# Exploring minibinder mutations against a DUF302 protein

The target is a DUF302 domain-containing protein from unclassified Hydrogenophilales.

Target sequence, possibly one domain of the protein: METPTVSFRLALPALLLALCATPTLAADPTPLNPRAIVSENFSPASFADTVSALKTQLVADGWTHLAEIDLGSRLAKKNVKLPGGLVILEFASGGATVPLLKNEATRYVAGLMPCSVSVYAMDDGRVVVSRMNAGAMAGMLEPKLGEVLKQSAARMDSGIDAALGKLATR

Starting minibinder: MLSREEKRELLRRLRAKAHEMQKRLQAPPGGPGAPKDPEDRANMMRELIRILKEIRRLEKELA

Backbone model:
Amino acid sequence: METPTVSFRLALPALLLALCATPTLAADPTPLNPRAIVSENFSPASFADTVSALKTQLVADGWTHLAEIDLGSRLAKKNVKLPGGLVILEFASGGATVPLLKNEATRYVAGLMPCSVSVYAMDDGRVVVSRMNAGAMAGMLEPKLGEVLKQSAARMDSGIDAALGKLATR
Amino acid sequence: MLSREEKRELLRRLRAKAHEMQKRLQAPPGGPGAPKDPEDRANMMRELIRILKEIRRLEKELA
């Protein structure tokens, strides 16, 4: 047996090659890529027009606009200057989520349920719409809950695409 | 030098092109309109960024 015995000799990890740190050949967890859990689109328009178009479109699609959190202005009050805007828009859908919230056993999904859409300007003036990548997140949930998350995100993604498409025709 | 109306028309065309290019970049691999290979994807991304910057420049000129 030429396999180096694993742990051994053995208090030795530095000495030789054994032991506790050997990578698992088949099952090493892949580190999360931060961009993999976020979905982003460039906007063809200004920051202000993008925010306005998103709010108009998503409300027309049946989302309830719950909040607008102007992080750019809040940072400026603390003397942290961003070269462009940064805002979080919070939306709720009452449809498929209401039964989950009425049920105590599934109410914990409230931590996920306000769908947040962020808009920010890059330093070079490009405008970005950013939100959770629900497809990447859904696999961590019960299948029923994962499907609700994916369907809600698909509705929001459709609205974002429609808003950006309308801006692209101006 | 372009007139204001010519700049507005150019802006409309660039916005539509940027939107369409982004949809192509987001298409499933091998799907209609998707980039053919990684080099094509990189070229499309560079062009999209150039167009988005030009859009911002034109918007400032027309403000």

Every structure and binding effect described here is computed rather than measured.

## K23L/E59L

Replacing K23 in the binder's first helix and E59 in its second with leucines is computed to be unfavorable. Neither the starting design nor this variant can be placed reliably on the target, so contacts cannot explain the decline. The starting design remains the current lead.

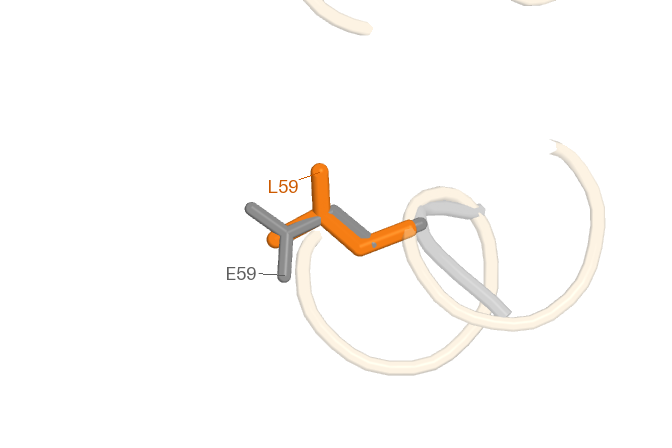
E59L, with the old binder laid onto the new pose and no target residue close enough to draw; close-ups show old side chains in gray, new ones in orange and target residues in blue. Here and below, any dashes link polar atoms that lie close in one sampled model; the description keeps to bonds found in a majority of the models.

## Q22L/E59H

With leucine at binder position 22, in the first helix, and histidine at 59, the modelled interface deteriorates. The binding position is still uncertain, leaving no contacts to interpret, and both mutations are dropped.

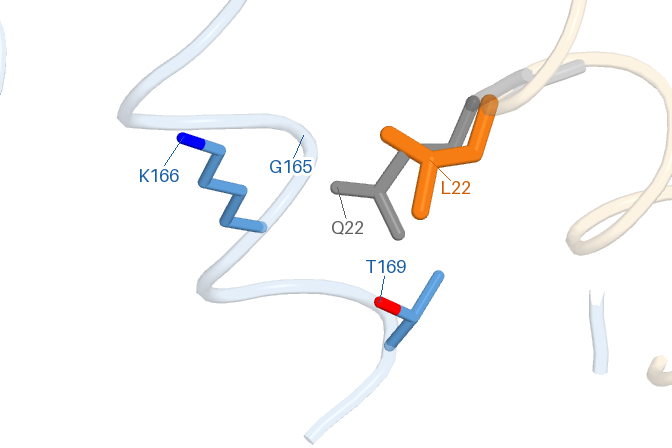
Q22L near target G165, K166 and T169, with the old binder laid onto the new pose.

## A16L

A16L, in the first helix, is predicted to be tolerated, with essentially no change. The larger side chain grazes target A168 and T169, perhaps too lightly to matter, and is not kept.

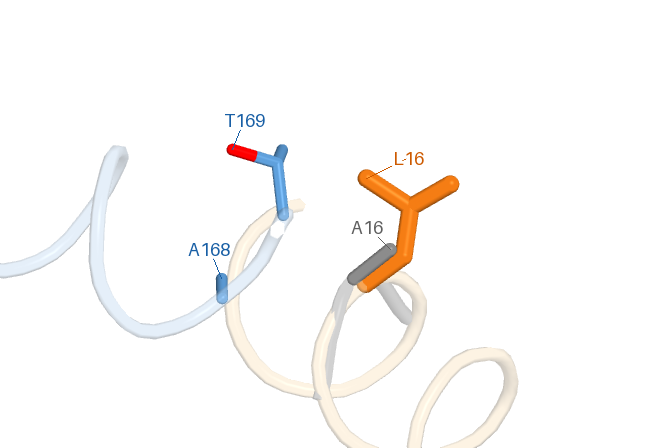
A16L beside target A168 and T169.

## Q22M/L48F

Q22M/L48F, one mutation in each helix, is predicted to be damaging. Both add hydrophobic character or bulk, but no dependable binding arrangement emerges to show what they do. The current lead is unchanged.

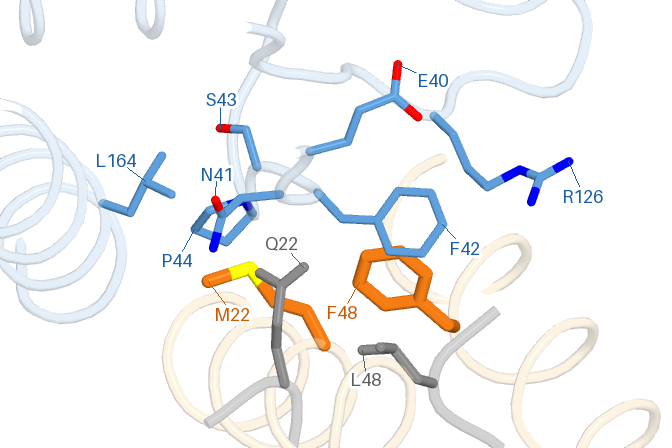
Q22M/L48F with target E40 through P44, R126 and L164.

## L52F

Putting phenylalanine in place of L52, in the second helix, is computed to be unfavorable. The placement again stays unresolved and offers no explanation, so leucine is retained.

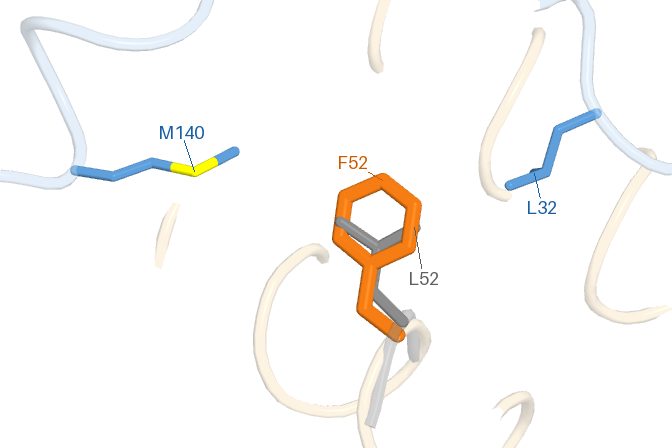
L52F near target L32 and M140, with the old binder laid onto the new pose.

## H19Y

With H19Y, in the first helix, the modelled interface improves greatly. The binder now settles into a defined position, where Y19 hydrogen-bonds to target D161 and lies against L164, G165 and A168 on a target helix.

Tyrosine plausibly suits this patch in two ways. Its ring can cover the shallow surface left by glycine and alanine, while its hydroxyl reaches the aspartate from farther out than histidine could. This variant becomes the current lead.

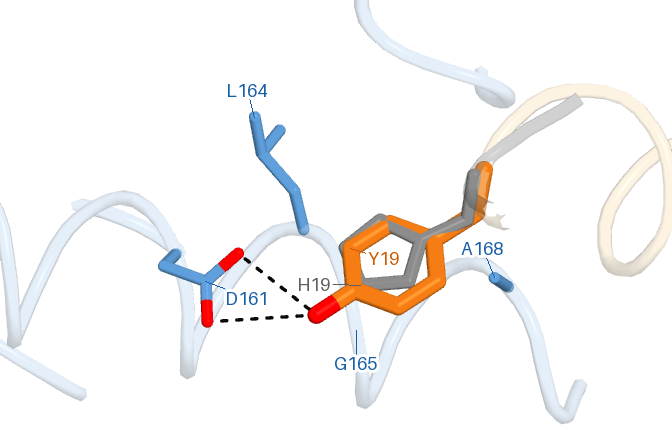
H19Y against target D161, L164, G165 and A168.

## M21L/Q22E

The first-helix pair M21L/Q22E is predicted to be severely damaging. In the current lead, binder M21 has no lasting target contact, whereas Q22 rests against target N41 and F42 and hydrogen-bonds to the F42 backbone. The variant has no reliable placement. Glutamate may fit that strand poorly, or M21L may disturb the binder itself; the two cannot be separated, and neither is kept.

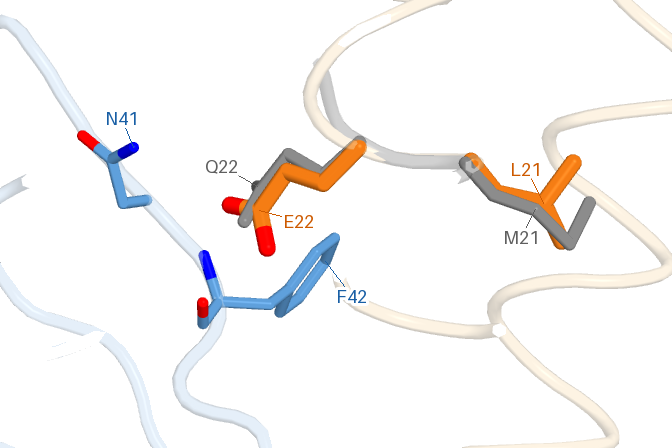
M21L/Q22E near target N41 and F42, with the variant laid onto the earlier design's pose.

## M45F/R56F

The modelled interface deteriorates when M45 and R56, both in the second helix, become phenylalanines. Binder F45 makes fuller contact with target F42 than methionine did, and binder I49 joins it there. However, R56 had hydrogen-bonded to the backbone of target P44 and A45, and F56 merely leans on D124 and G125. A phenyl ring cannot replace those bonds, which may outweigh the added packing. The pair is discarded.

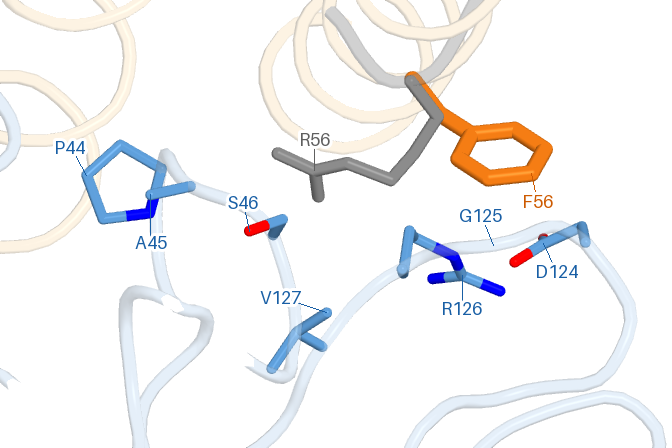
R56F between target P44, A45 and S46 and the D124 to V127 stretch.

## R15E/Y19F

R15E/Y19F, in the first helix, is computed to be strongly unfavorable. Binder R15 had hydrogen-bonded to the target P44 backbone while touching P44, A45 and A168. Glutamate cannot donate such a bond, and F19 lacks the hydroxyl that reached target D161. Either loss could explain why the binder no longer has a clear position. R15 and Y19 stay.

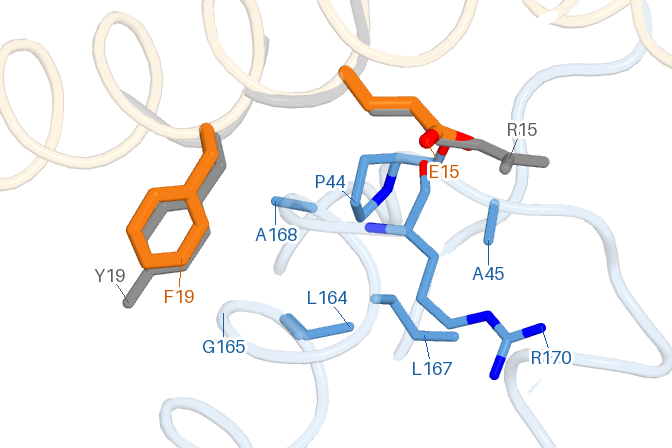
R15E/Y19F near target P44, A45, L164, G165 and A168, with the variant laid onto the earlier design's pose.

## K23L/E59P

Combining K23L with E59P is predicted to be highly damaging. Binder K23 had formed a salt bridge with target D161, while E59 touched target S46 and hydrogen-bonded to its backbone. Leucine removes the charge, proline may distort the second helix, and the placement becomes uncertain. Neither mutation can be singled out, and neither is carried forward.

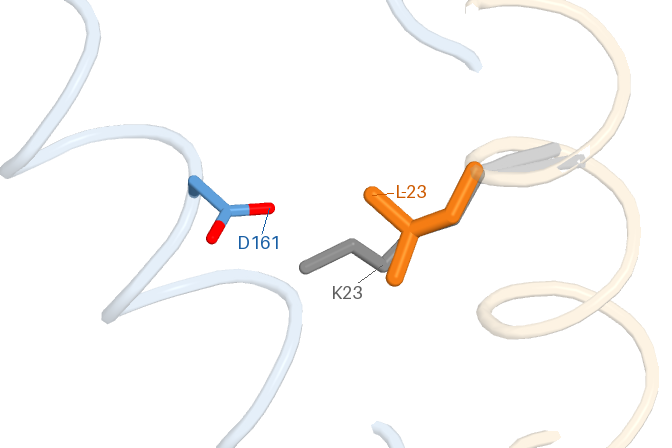
K23L near target D161, with the variant laid onto the earlier design's pose.

## R15P

With R15P alone, the modelled interface deteriorates sharply. The defined binding position disappears, along with the arginine's contacts to target P44, A45 and A168. Both replacements tried here remove a long hydrogen-bond donor, suggesting that it matters, although proline could also kink the helix. Arginine is retained.

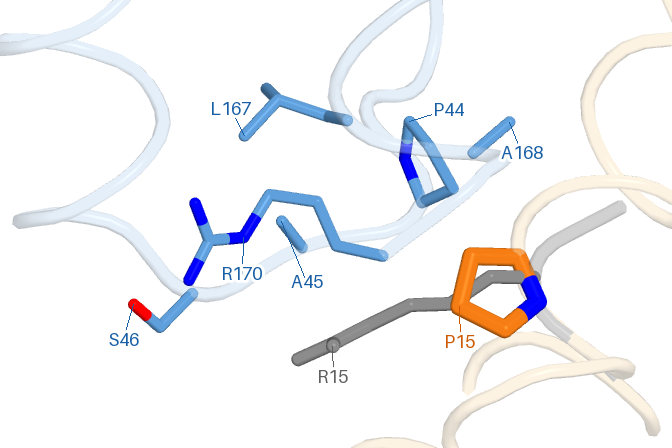
R15P near target P44, A45 and A168, with the variant laid onto the earlier design's pose.

## K23E

Reversing the charge with K23E is computed to be very unfavorable. The binder's salt bridge to target D161 cannot form, and no trustworthy placement remains. Glutamate would probably repel the aspartate, so this single mutation supports keeping a positive charge here. K23 stays.

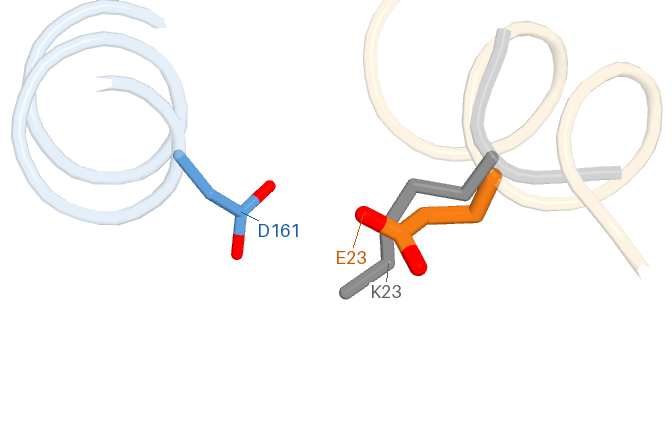
K23E near target D161, with the variant laid onto the earlier design's pose.

## E59I

E59I is predicted to be damaging. Binder position 59 trades its backbone hydrogen bond at target S46 for contact with A45, and binder I55 gains contact with target P44. Meanwhile, binder R56 loses its bonds to the P44 and A45 backbone and its packing against A45. This target loop seems better served by polar partners than by extra hydrophobic contact, and the mutation is dropped.

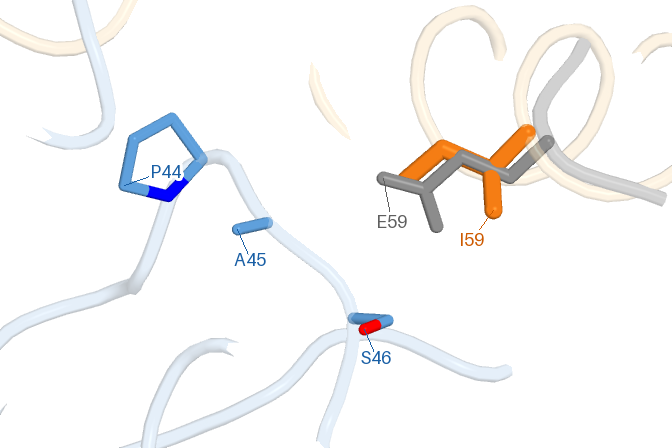
E59I beside target P44, A45 and S46.

## Q22D/K53R

Q22D in the first helix, together with K53R in the second, is predicted to be advantageous. Binder D22 preserves the contacts with target N41 and F42, including the backbone bond, and adds a hydrogen bond to N41. Since the earlier variant carrying glutamate fared badly, aspartate's shorter reach may matter more than its charge.

Binder R53 keeps the lysine's packing and salt bridge with target D124, though it sits near the like-charged R126. Elsewhere, binder Q26 gains a bond to the target E40 backbone, and binder M45 settles against F42. The gain cannot be assigned to either mutation, and both enter the current lead.

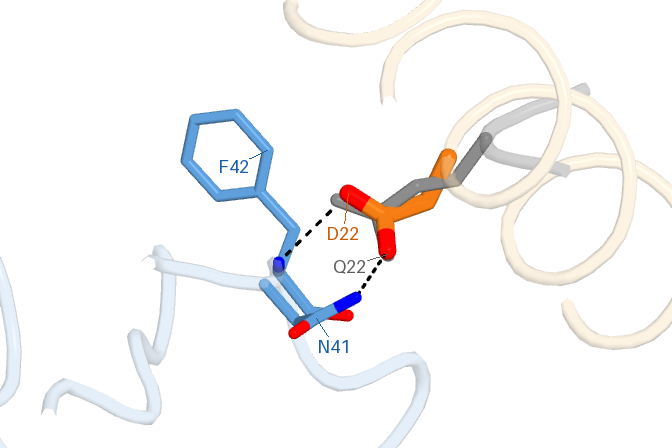
Q22D beside target N41 and F42.

## Q26N/K36E

The modelled interface improves with Q26N, in the first helix, and K36E, in the binder's loop. The contacts do not explain why: N26 gives up the bond to the target E40 backbone and only brushes E40 and N41, while position 36 has no persistent target contact before or after. This variant takes over as the current lead.

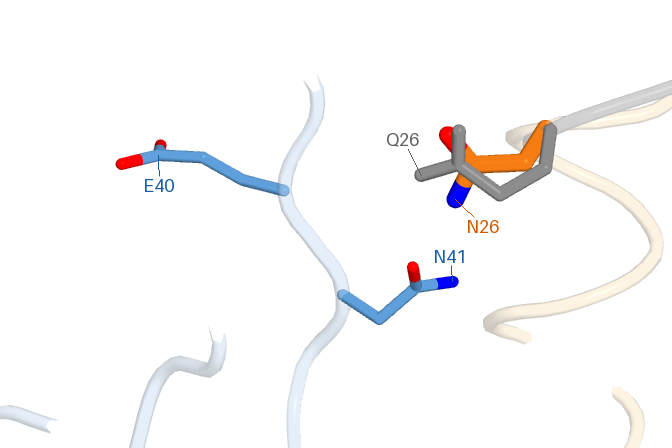
Q26N beside target E40 and N41.

## R12Q/R53A

R12Q/R53A, one mutation in each helix, is computed to be unfavorable. Binder R12 had rested against target R170; Q12 keeps that contact, also touches T169 and hydrogen-bonds to its backbone. Binder R56 gains a bond to the target G125 backbone. Alanine at 53, however, loses both the packing and the salt bridge with target D124. That loss may outweigh the new bonds, though R12Q could also contribute. Neither mutation is kept.

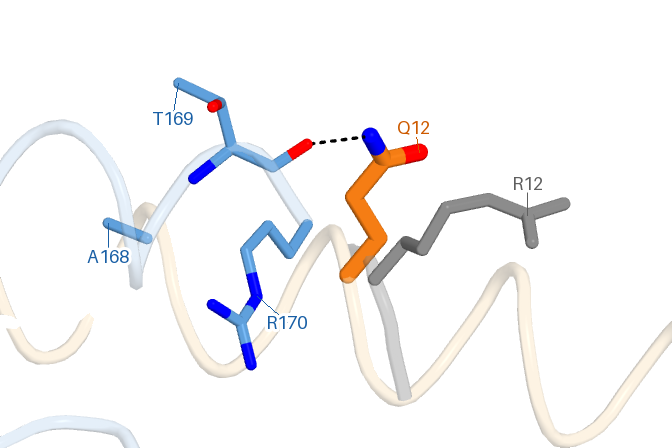
R12Q beside target A168, T169 and R170.

## R12Q/E59R

Pairing R12Q with E59R is predicted to be damaging. Binder Q12 again bonds to the target T169 backbone, but this time loses contact with R170. R59 lies against target S46, where E59 had only skimmed P44, A45 and S46. As with E59I, binder R56 loses its backbone bonds to P44 and A45 and its packing on A45. That repeated loss is a plausible cause, although R12Q is never tested alone. The current lead stands.

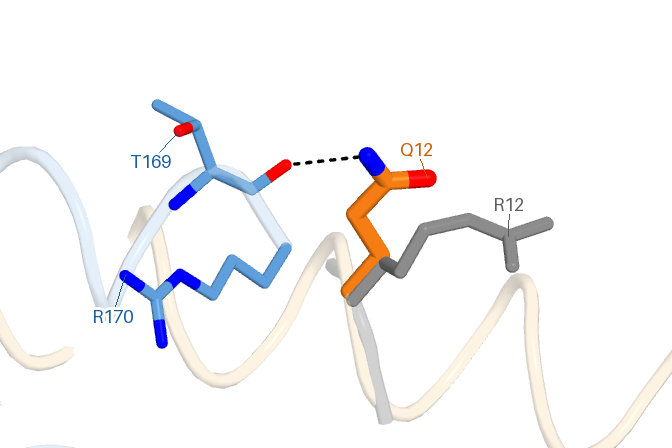
R12Q beside target T169 and R170.

## H19Y/Q22D/Q26N/K36E/K53R

The best design overall carries these five mutations. Its modelled interface is greatly improved over the start and is predicted with confidence.

Final minibinder: MLSREEKRELLRRLRAKAYEMDKRLNAPPGGPGAPEDPEDRANMMRELIRILREIRRLEKELA

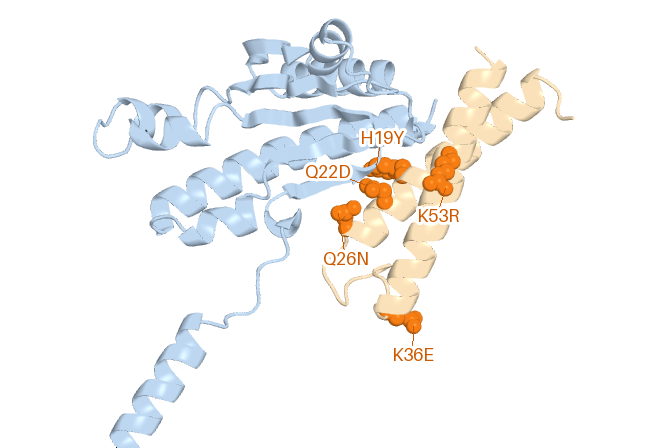
The final complex, with the target in pale blue, the binder in pale orange and side chains that differ from the start as orange spheres.

## What this target wants from a binder

On the binder's first helix, the predictions favor tyrosine at 19, with its ring over target L164, G165 and A168 and its hydroxyl bonded to D161. They also favor a positive charge at 23 to pair with that aspartate. Arginine suits position 15, where it bonds to the backbone of target P44 and R170, with binder R12 also resting on R170. Aspartate at 22 fits against target N41 and F42, although its benefit is seen only together with K53R.

On the second helix, the favored design has hydrophobic side chains at 45, 48 and 52 around target F42, with binder I49 and L52 against target R126. It places a positive residue at 53 for target D124, and arginine at 56 for the backbone of target P44 and A45.

The predictions argue against an acidic residue at binder position 23, proline at 15, and trading hydrogen bonds at the target's P44 to S46 loop for hydrophobic bulk. Glutamate is best left at 59: every variant replacing it fares worse, and two of them disrupt the bonds made by binder R56.